# Editing a helical minibinder against UPF0235 protein V22_14070

The starting design was a 68-residue minibinder that laid its first two helices against UPF0235 protein V22_14070, from Planctomycetaceae. All structures and outcomes here were computed rather than measured, and real binding may differ.

Target sequence: MTSSGEVELTVTSDGIRLPVQARPSAKKNGILGVHDGRLKVAVTQAPEQGKANKAIVDVLAKLLGLKRSQIALQSGATSTQKNFIVTGVTQDELNARLQPFI

Starting design: MPVTEEEINRLAIKLLRLAQETGDEDAAEVAVGFQDALSENPSQAGYELAKRVFERLIRRLERELASR

This is the structural model for those sequences.
């Protein structure tokens, strides 16, 4: 296991599952690489339940070149370990968009 | 029984998939918009409204796909 390995993307019937490790209360928004198979995403919002989730979607959409309407929270609403479903792209395409950040 | 955020997320994801299959961008934006709003300001009334809206759109899109 490495701290800079690949993001563990999964094909599901509803889209590509994108596992995220959230870092709330950061100084600025950004994608910070990979941690234990999860994409590490920093947001400035506090760790309060639910507040970081919208900010994470905003960061993902902006930095990966996706529409916000392509990204939905699947699980982990109150956890730093979250899963999102991404629609409208293949696993290979999503992995390619992630490469600049990992 | 109360509507949970988990149930709403599951419905939103199904709606997103159906929106992609039908090309209905407006439906996709509805799903994400409700999810955003409820993440920021959760309430049981909001979850109940989202469920009704999502289920109606899902039924409409499912009928559309079945007619193709």
């Amino acid at each position: 296991m490495t701290s800079s390995g690949e993001v563990e993307l999964t094909v599901t019937s509803d889209g590509i599952r994108l596992p995220v490790q959230a870092r709330p209360s950061a100084k600025k928004n950004g994608i910070l690489g990979v941690h234990d198979g999860r994409l590490k995403v920093a947001v400035t919002q506090a760790p309060e339940q639910g507040k970081a989730n919208k900010a994470i979607v905003d960061v993902l959409a902006k930095l990966l070149g996706l529409k916000r309407s392509q990204i939905a929270l699947q699980s982990g609403a109150t956890s730093t370990q979250k899963n999102f479903i991404v629609t409208g792209v293949t696993q290979d395409e999503l992995n390619a968009r992630l490469q600049p950040f990992i | 029984m109360p509507v949970t955020e988990e149930e709403i997320n599951r419905l939103a994801i199904k709606l997103l998939r159906l929106a992609q299959e039908t090309g209905d961008e407006d439906a996709a934006e509805v799903a994400v918009g409700f999810q955003d709003a409820l993440s920021e300001n959760p309430s049981q009334a909001g979850y109940e409204l989202a469920k009704r809206v999502f289920e109606r759109l899902i039924r409409r899109l499912e009928r559309e796909l079945a007619s193709r």

On binder helix 1, I13 rested against target D14, Q74 and I85, R17 formed a salt bridge with target D14, and L16 and Q20 met target loop residues T87 and G88, respectively. On helix 2, Q35 lay against target strand residues A72 and L73, hydrogen bonding to the backbone of the latter. Binder V32 sat on target R68 and S69, and binder S39 on target G50. The binder's acidic E25, D36 and E40 paired with target K67, R68 and K54, in that order.

Each candidate was made from the best design so far and compared with it. Edits always refer to the binder, and target residues are marked as such.

1. E5T in helix 1 and S39L in helix 2 made predicted binding much stronger. S39 had lain against target G50, whereas leucine reached target L73, plausibly burying more nonpolar surface. Position 5 stayed peripheral, keeping a faint contact with target A77. The gain came even though D36 lost its packing against target K54 and E40 lost its salt bridge to that lysine. Neither edit was tested alone, and both were carried forward.

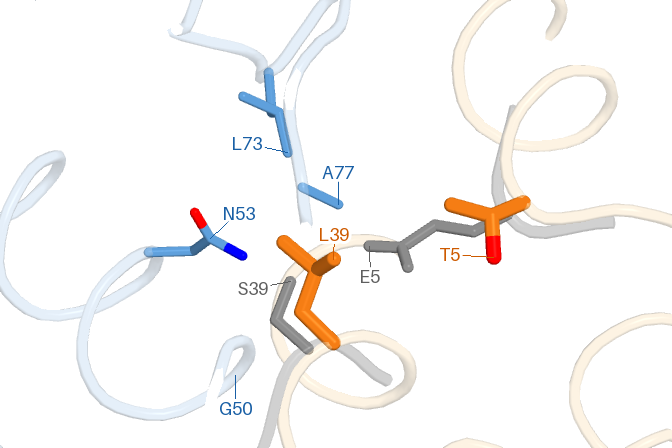
S39L and E5T near target G50, N53, L73 and A77, with old side chains in gray, new ones in orange and target residues in blue. In every panel, a dashed line is a polar contact in that particular model; only those that persist from model to model count as bonds in the text.

2. With I13R and R17T, both in helix 1, predicted affinity was far lower. The model could no longer place the binder reliably, so the new contacts are unknown. Arginine put a charge where isoleucine had met target I85, and threonine could not keep the salt bridge to target D14. Either change could explain the loss.

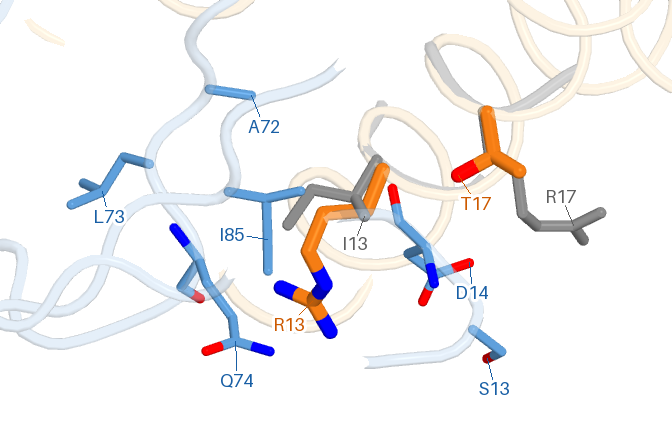
I13R and R17T laid onto the earlier design's pose, near target D14, Q74 and I85.

3. The combination of I13R, Q35H and Q44E, one edit per helix, was computed to be highly unfavorable. No dependable pose emerged. Besides losing the isoleucine against target I85, this candidate replaced the amide that bonded to the backbone of target L73 with a less flexible ring. Q44 had no steady target contact, making it the least likely cause.

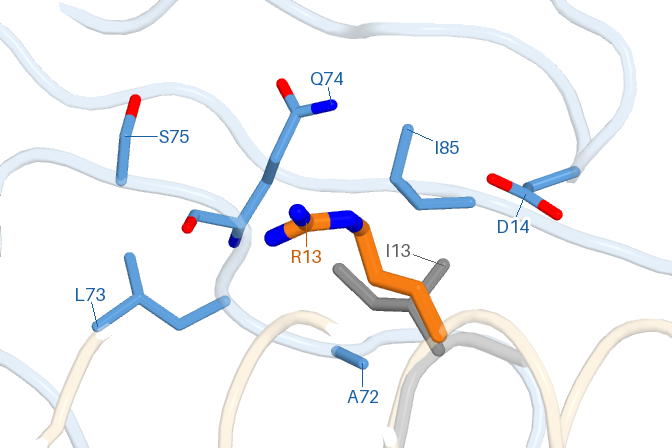
I13R superimposed on the earlier design's pose, with target D14, Q74 and I85.

4. Q35M and D36S in helix 2 left the design much less likely to bind, by the model. Methionine cannot donate glutamine's hydrogen bond to target L73, and serine lacks the charge that paired with target R68. Removing two neighboring polar links may be why the binder found no settled position.

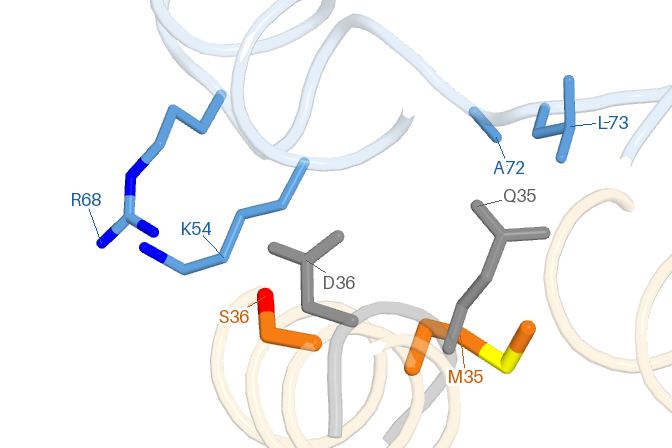
Q35M and D36S beside target K54, R68, A72 and L73.

5. Predicted binding was far weaker with Q20K in helix 1 and E29A in helix 2. In the best design so far, Q20 leaned on target T87 and E29 only grazed target S69. The candidate had no reliable pose, and these modest contacts do not explain so large a drop.

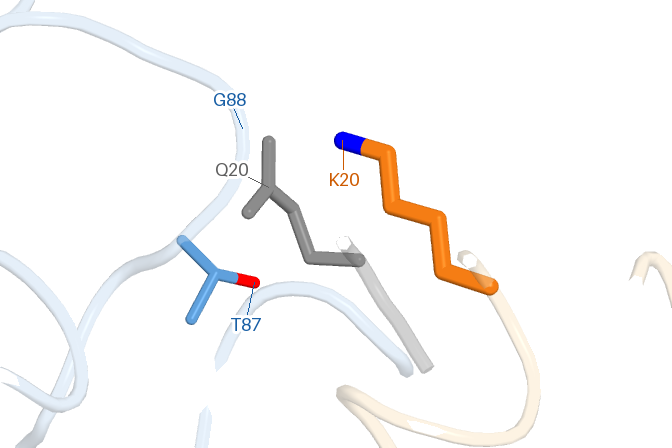
Q20K next to target T87 and G88.

6. N9D, A12G and I13F, all in helix 1, lowered predicted affinity sharply. Phenylalanine may have been too bulky for the space isoleucine filled among target D14, Q74 and I85. Glycine could have loosened the helix, although A12 had no steady target contact, and aspartate added a charge close to the target strand. With the pose uncertain, these possibilities could not be separated.

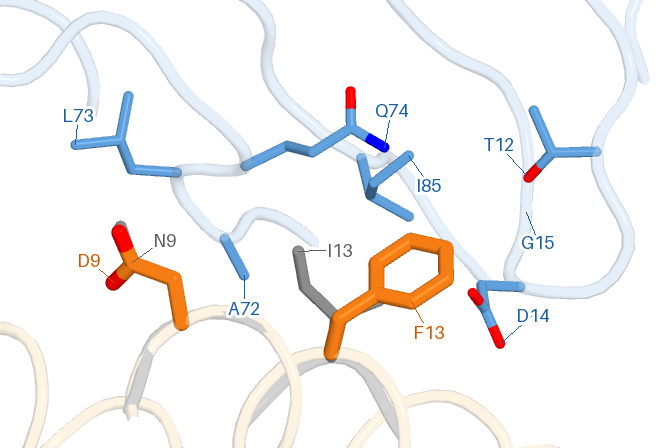
I13F and N9D laid onto the earlier design's pose, near target D14, L73, Q74 and I85.

7. A candidate carrying Q35M, D36L and E40K in helix 2 was far less likely to bind, by the model. It gave up the side chains that bonded to target L73 and R68, and it reversed a charge near target K54. No clear placement resulted, suggesting that nonpolar bulk was a poor substitute for polar partners on this basic patch.

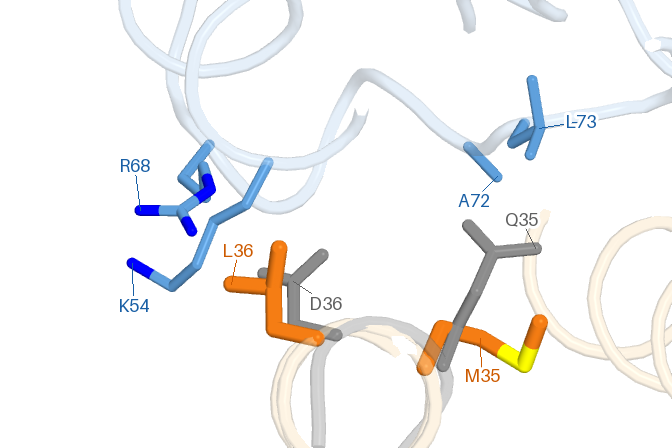
Q35M and D36L overlaid on the earlier design's pose, with target K54, R68, A72 and L73.

8. A28I, E29D and L39E in helix 2 were computed to be strongly unfavorable. A28 and E29 had only brushed target S69, while L39 had pressed against target L73. A carboxylate is costly to bury against leucine, so L39E is a reasonable suspect, but it was not isolated and the binder's position was unresolved.

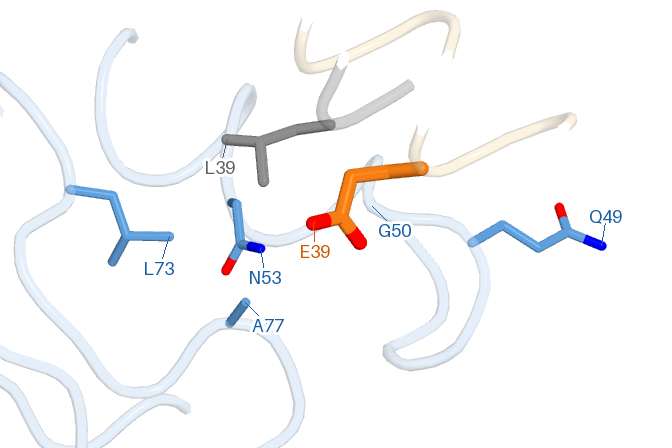
L39E among target Q49, G50, N53, L73 and A77.

9. A28G and D36E in helix 2 left predicted affinity about the same. The longer glutamate kept the salt bridge to target R68 and added another to target K54, against which it also packed. Position 28 still skimmed target S69, and L16 gained a contact with target Q70. The extra contacts brought no net benefit, perhaps because both new residues were more flexible, and the edits were not kept.

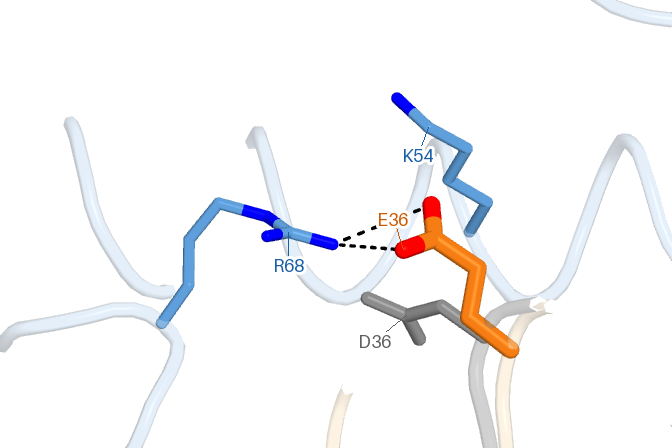
D36E with target K54 and R68.

10. D36V and E40R in helix 2 weakened predicted binding greatly. Valine removed the salt bridge to target R68, and arginine brought a positive charge to a position that had lightly touched target G50 and K54. The lack of a stable predicted arrangement fits a preference for acidic residues opposite this part of the target.

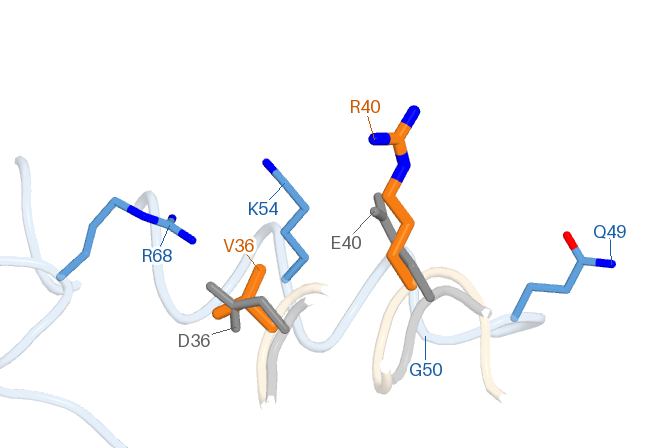
D36V and E40R near target Q49, G50, K54 and R68.

11. Predicted affinity fell steeply with Q35Y in helix 2 and L57Y in helix 3. A tyrosine ring probably could not reproduce glutamine's fit against target A72 and L73 or its bond to the strand backbone. Binder L57 had no steady target contact, so any effect there may have come through the binder's own fold. The model offered no trustworthy pose to check either idea.

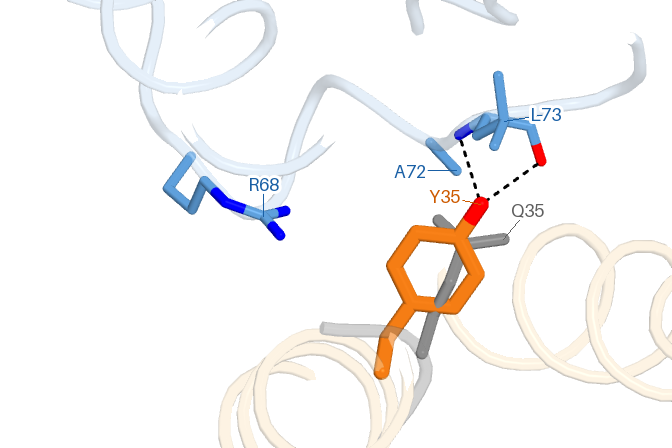
Q35Y beside target R68, A72 and L73.

12. V32G, Q35R and D36E in helix 2 made binding much less likely, by the model. Glycine removed the side chain resting on target S69, and arginine replaced the partner of target L73 with a long, positive group near target R68. The pose became uncertain. Since D36E had been tolerated in candidate 9, the other two edits were the likelier causes.

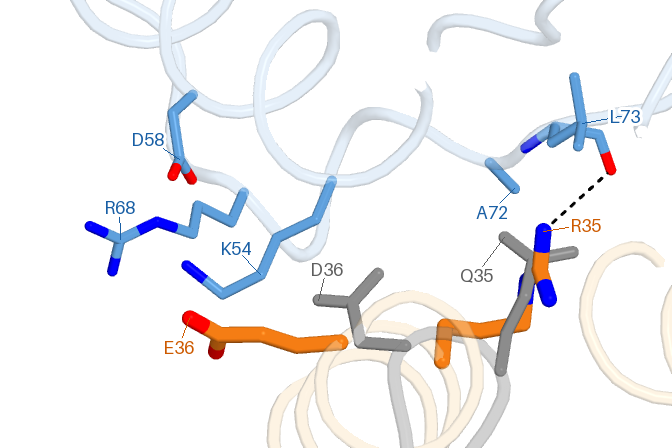
Q35R and D36E with target K54, D58, R68, A72 and L73.

13. The helix 1 pair I13L and Q20H was computed to be very unfavorable. I13 had fitted against target D14, Q74 and I85, and Q20 against target T87, but their replacements could not be located with confidence. Leucine is as nonpolar as isoleucine and branches differently, so shape may matter at position 13, though the histidine could equally have been responsible.

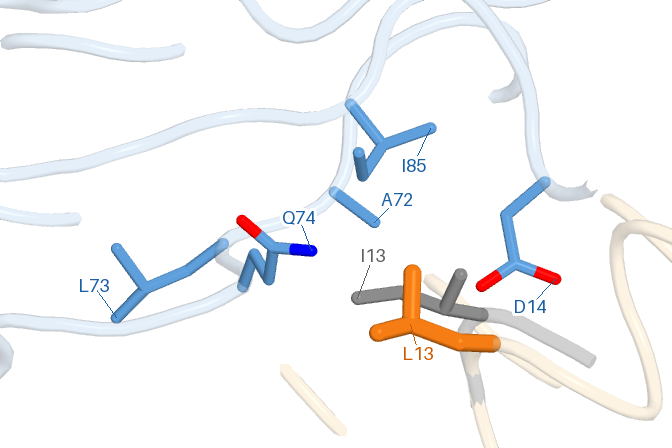
I13L near target D14, Q74 and I85.

14. With N9A, R10V and L16H in helix 1, predicted affinity was far higher. The pose shifted: T5 now lay against target L73 and Q74, and E6 formed a backbone-to-backbone hydrogen bond with target Q74. A9 lightly touched the same strand, V10 grazed target D14, and H16 kept leucine's contact with target S69 but not with target T87. I13 stopped packing against target D14 and Q74, as did R17 against target D14. The smaller residue at position 9 may have let the helix approach the strand, although no edit was isolated. All three were carried forward.

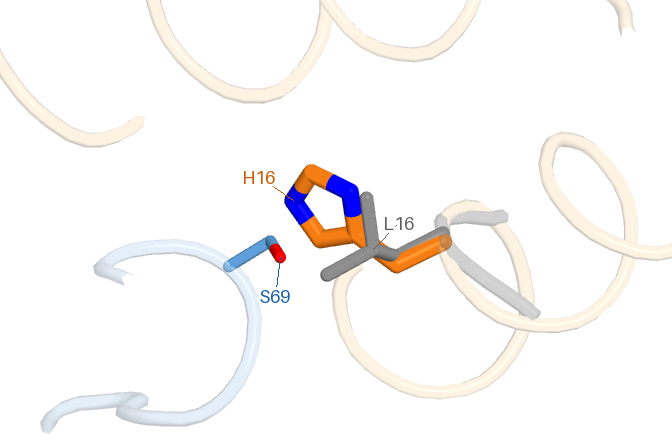
L16H beside target S69, with the old binder laid onto the new pose.

15. E6R in helix 1 and N41G in the loop after helix 2 gave much weaker predicted binding. Arginine retained both the backbone hydrogen bond and the packing with target Q74, and position 41 still brushed target Q49. The contacts therefore do not explain the result, though the reversed charge or a looser loop might have contributed.

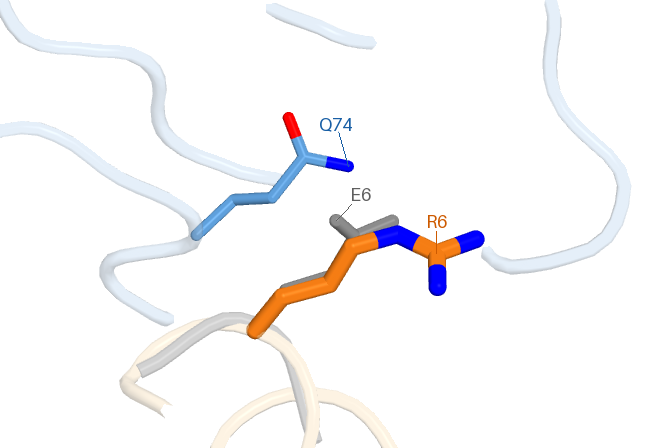
E6R next to target Q74.

16. H16A in helix 1, together with V32A and D36E in helix 2, was computed to be highly unfavorable. The alanines trimmed away a ring that lay on target S69 and a valine that just reached target R68. D36 had contacted target K54 and paired with target R68. Glutamate preserved that charge, so lost packing may be why no reliable pose remained, although its extra length could have mattered after the shift.

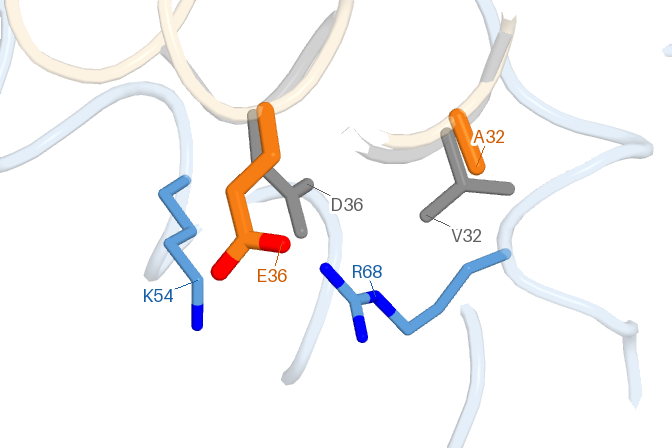
D36E and V32A near target K54 and R68.

17. A9L in helix 1, L39M in helix 2 and P42E in the following loop lowered predicted affinity by a wide margin. In the best design so far, L39 nestled among target N53, K54, V57 and L73, P42 rested on target G50 and A77, and A9 sat close to the target strand. Crowding at position 9, a more flexible chain at 39 or the loss of proline's rigidity could each have left the binder without a defined placement.

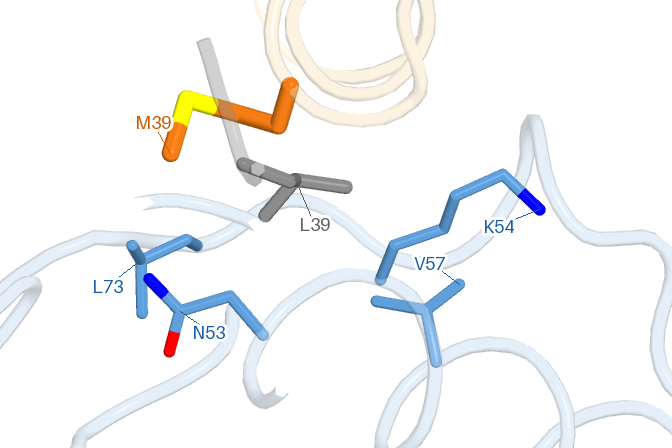
L39M among target N53, K54, V57 and L73.

18. Predicted binding was stronger with Q20R in helix 1 and G33A in helix 2. Neither position made a steady target contact in the best design so far or in this candidate, so contacts do not account for the gain. Alanine favors a helix more than glycine does and may have steadied the segment bearing D36 and L39, but a contribution from arginine cannot be excluded. Both edits were carried forward.

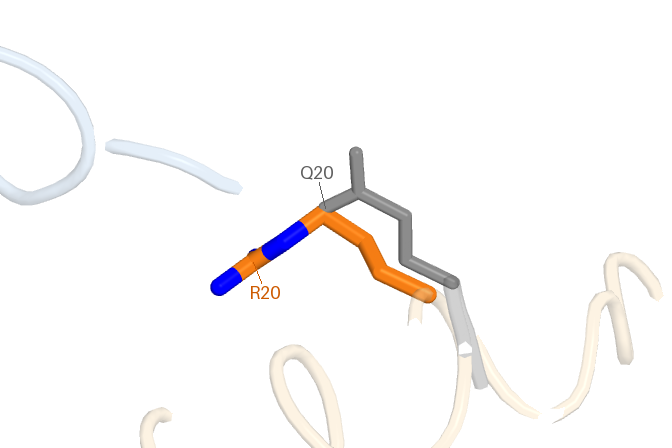
Q20R, with no target residue close enough to be drawn.

19. A9I in helix 1 and E40Y in helix 2 made the design far less likely to bind, by the model. As in candidate 17, a larger residue at position 9 may have crowded target A72, L73 and Q74. Tyrosine also removed a negative charge from the vicinity of target K51 and K54. The pose was too uncertain to distinguish these explanations.

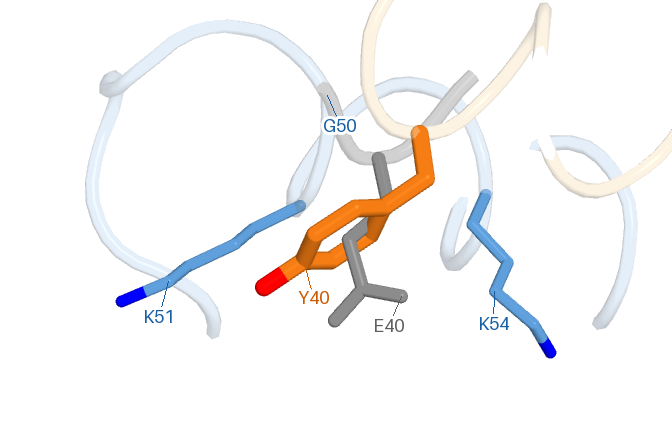
E40Y beside target G50, K51 and K54.

The best design overall was candidate 18, which carried E5T, N9A, R10V, L16H, Q20R, G33A and S39L. Its predicted binding was far stronger than that of the starting design, and its interface was modelled with confidence.

Final design: MPVTTEEIAVLAIKLHRLARETGDEDAAEVAVAFQDALLENPSQAGYELAKRVFERLIRRLERELASR

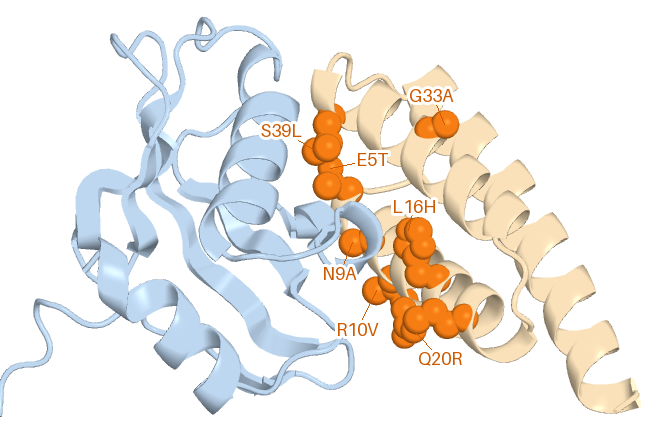
The whole final complex, with the target in pale blue, the binder in pale orange and side chains that differ from the start as orange spheres.

The predictions favor a binder that covers the target strand from A72 to Q74 and the helix beside it. In the final design, T5 packed against that strand, E6 bonded to it through the backbone, and I13 covered target A72, I85 and T87. L39 sat among target N53, K54, V57 and L73, with a backbone hydrogen bond to target N53. D36 paired with target R68, while H16 on target S69 and P42 on target A77 completed the interface.

Because edits always came in groups, preferences at single positions are inferences. The predictions favor leucine at 39, isoleucine at 13, a small residue at 9 and an acid at 36, alongside threonine at 5, glutamate at 6, histidine at 16 and proline at 42. They also favor keeping Q35: it was not among the final design's main contacts, but every candidate that replaced it in the earlier pose had much lower predicted affinity. They argue against bulk at 9, charge at 13 or 39, a neutral residue at 36 and a positive one at 6 or 40. Even the mild swaps I13L and L39M appeared only in candidates with far weaker predicted binding, so the target's nonpolar sites may select for shape as well as hydrophobicity.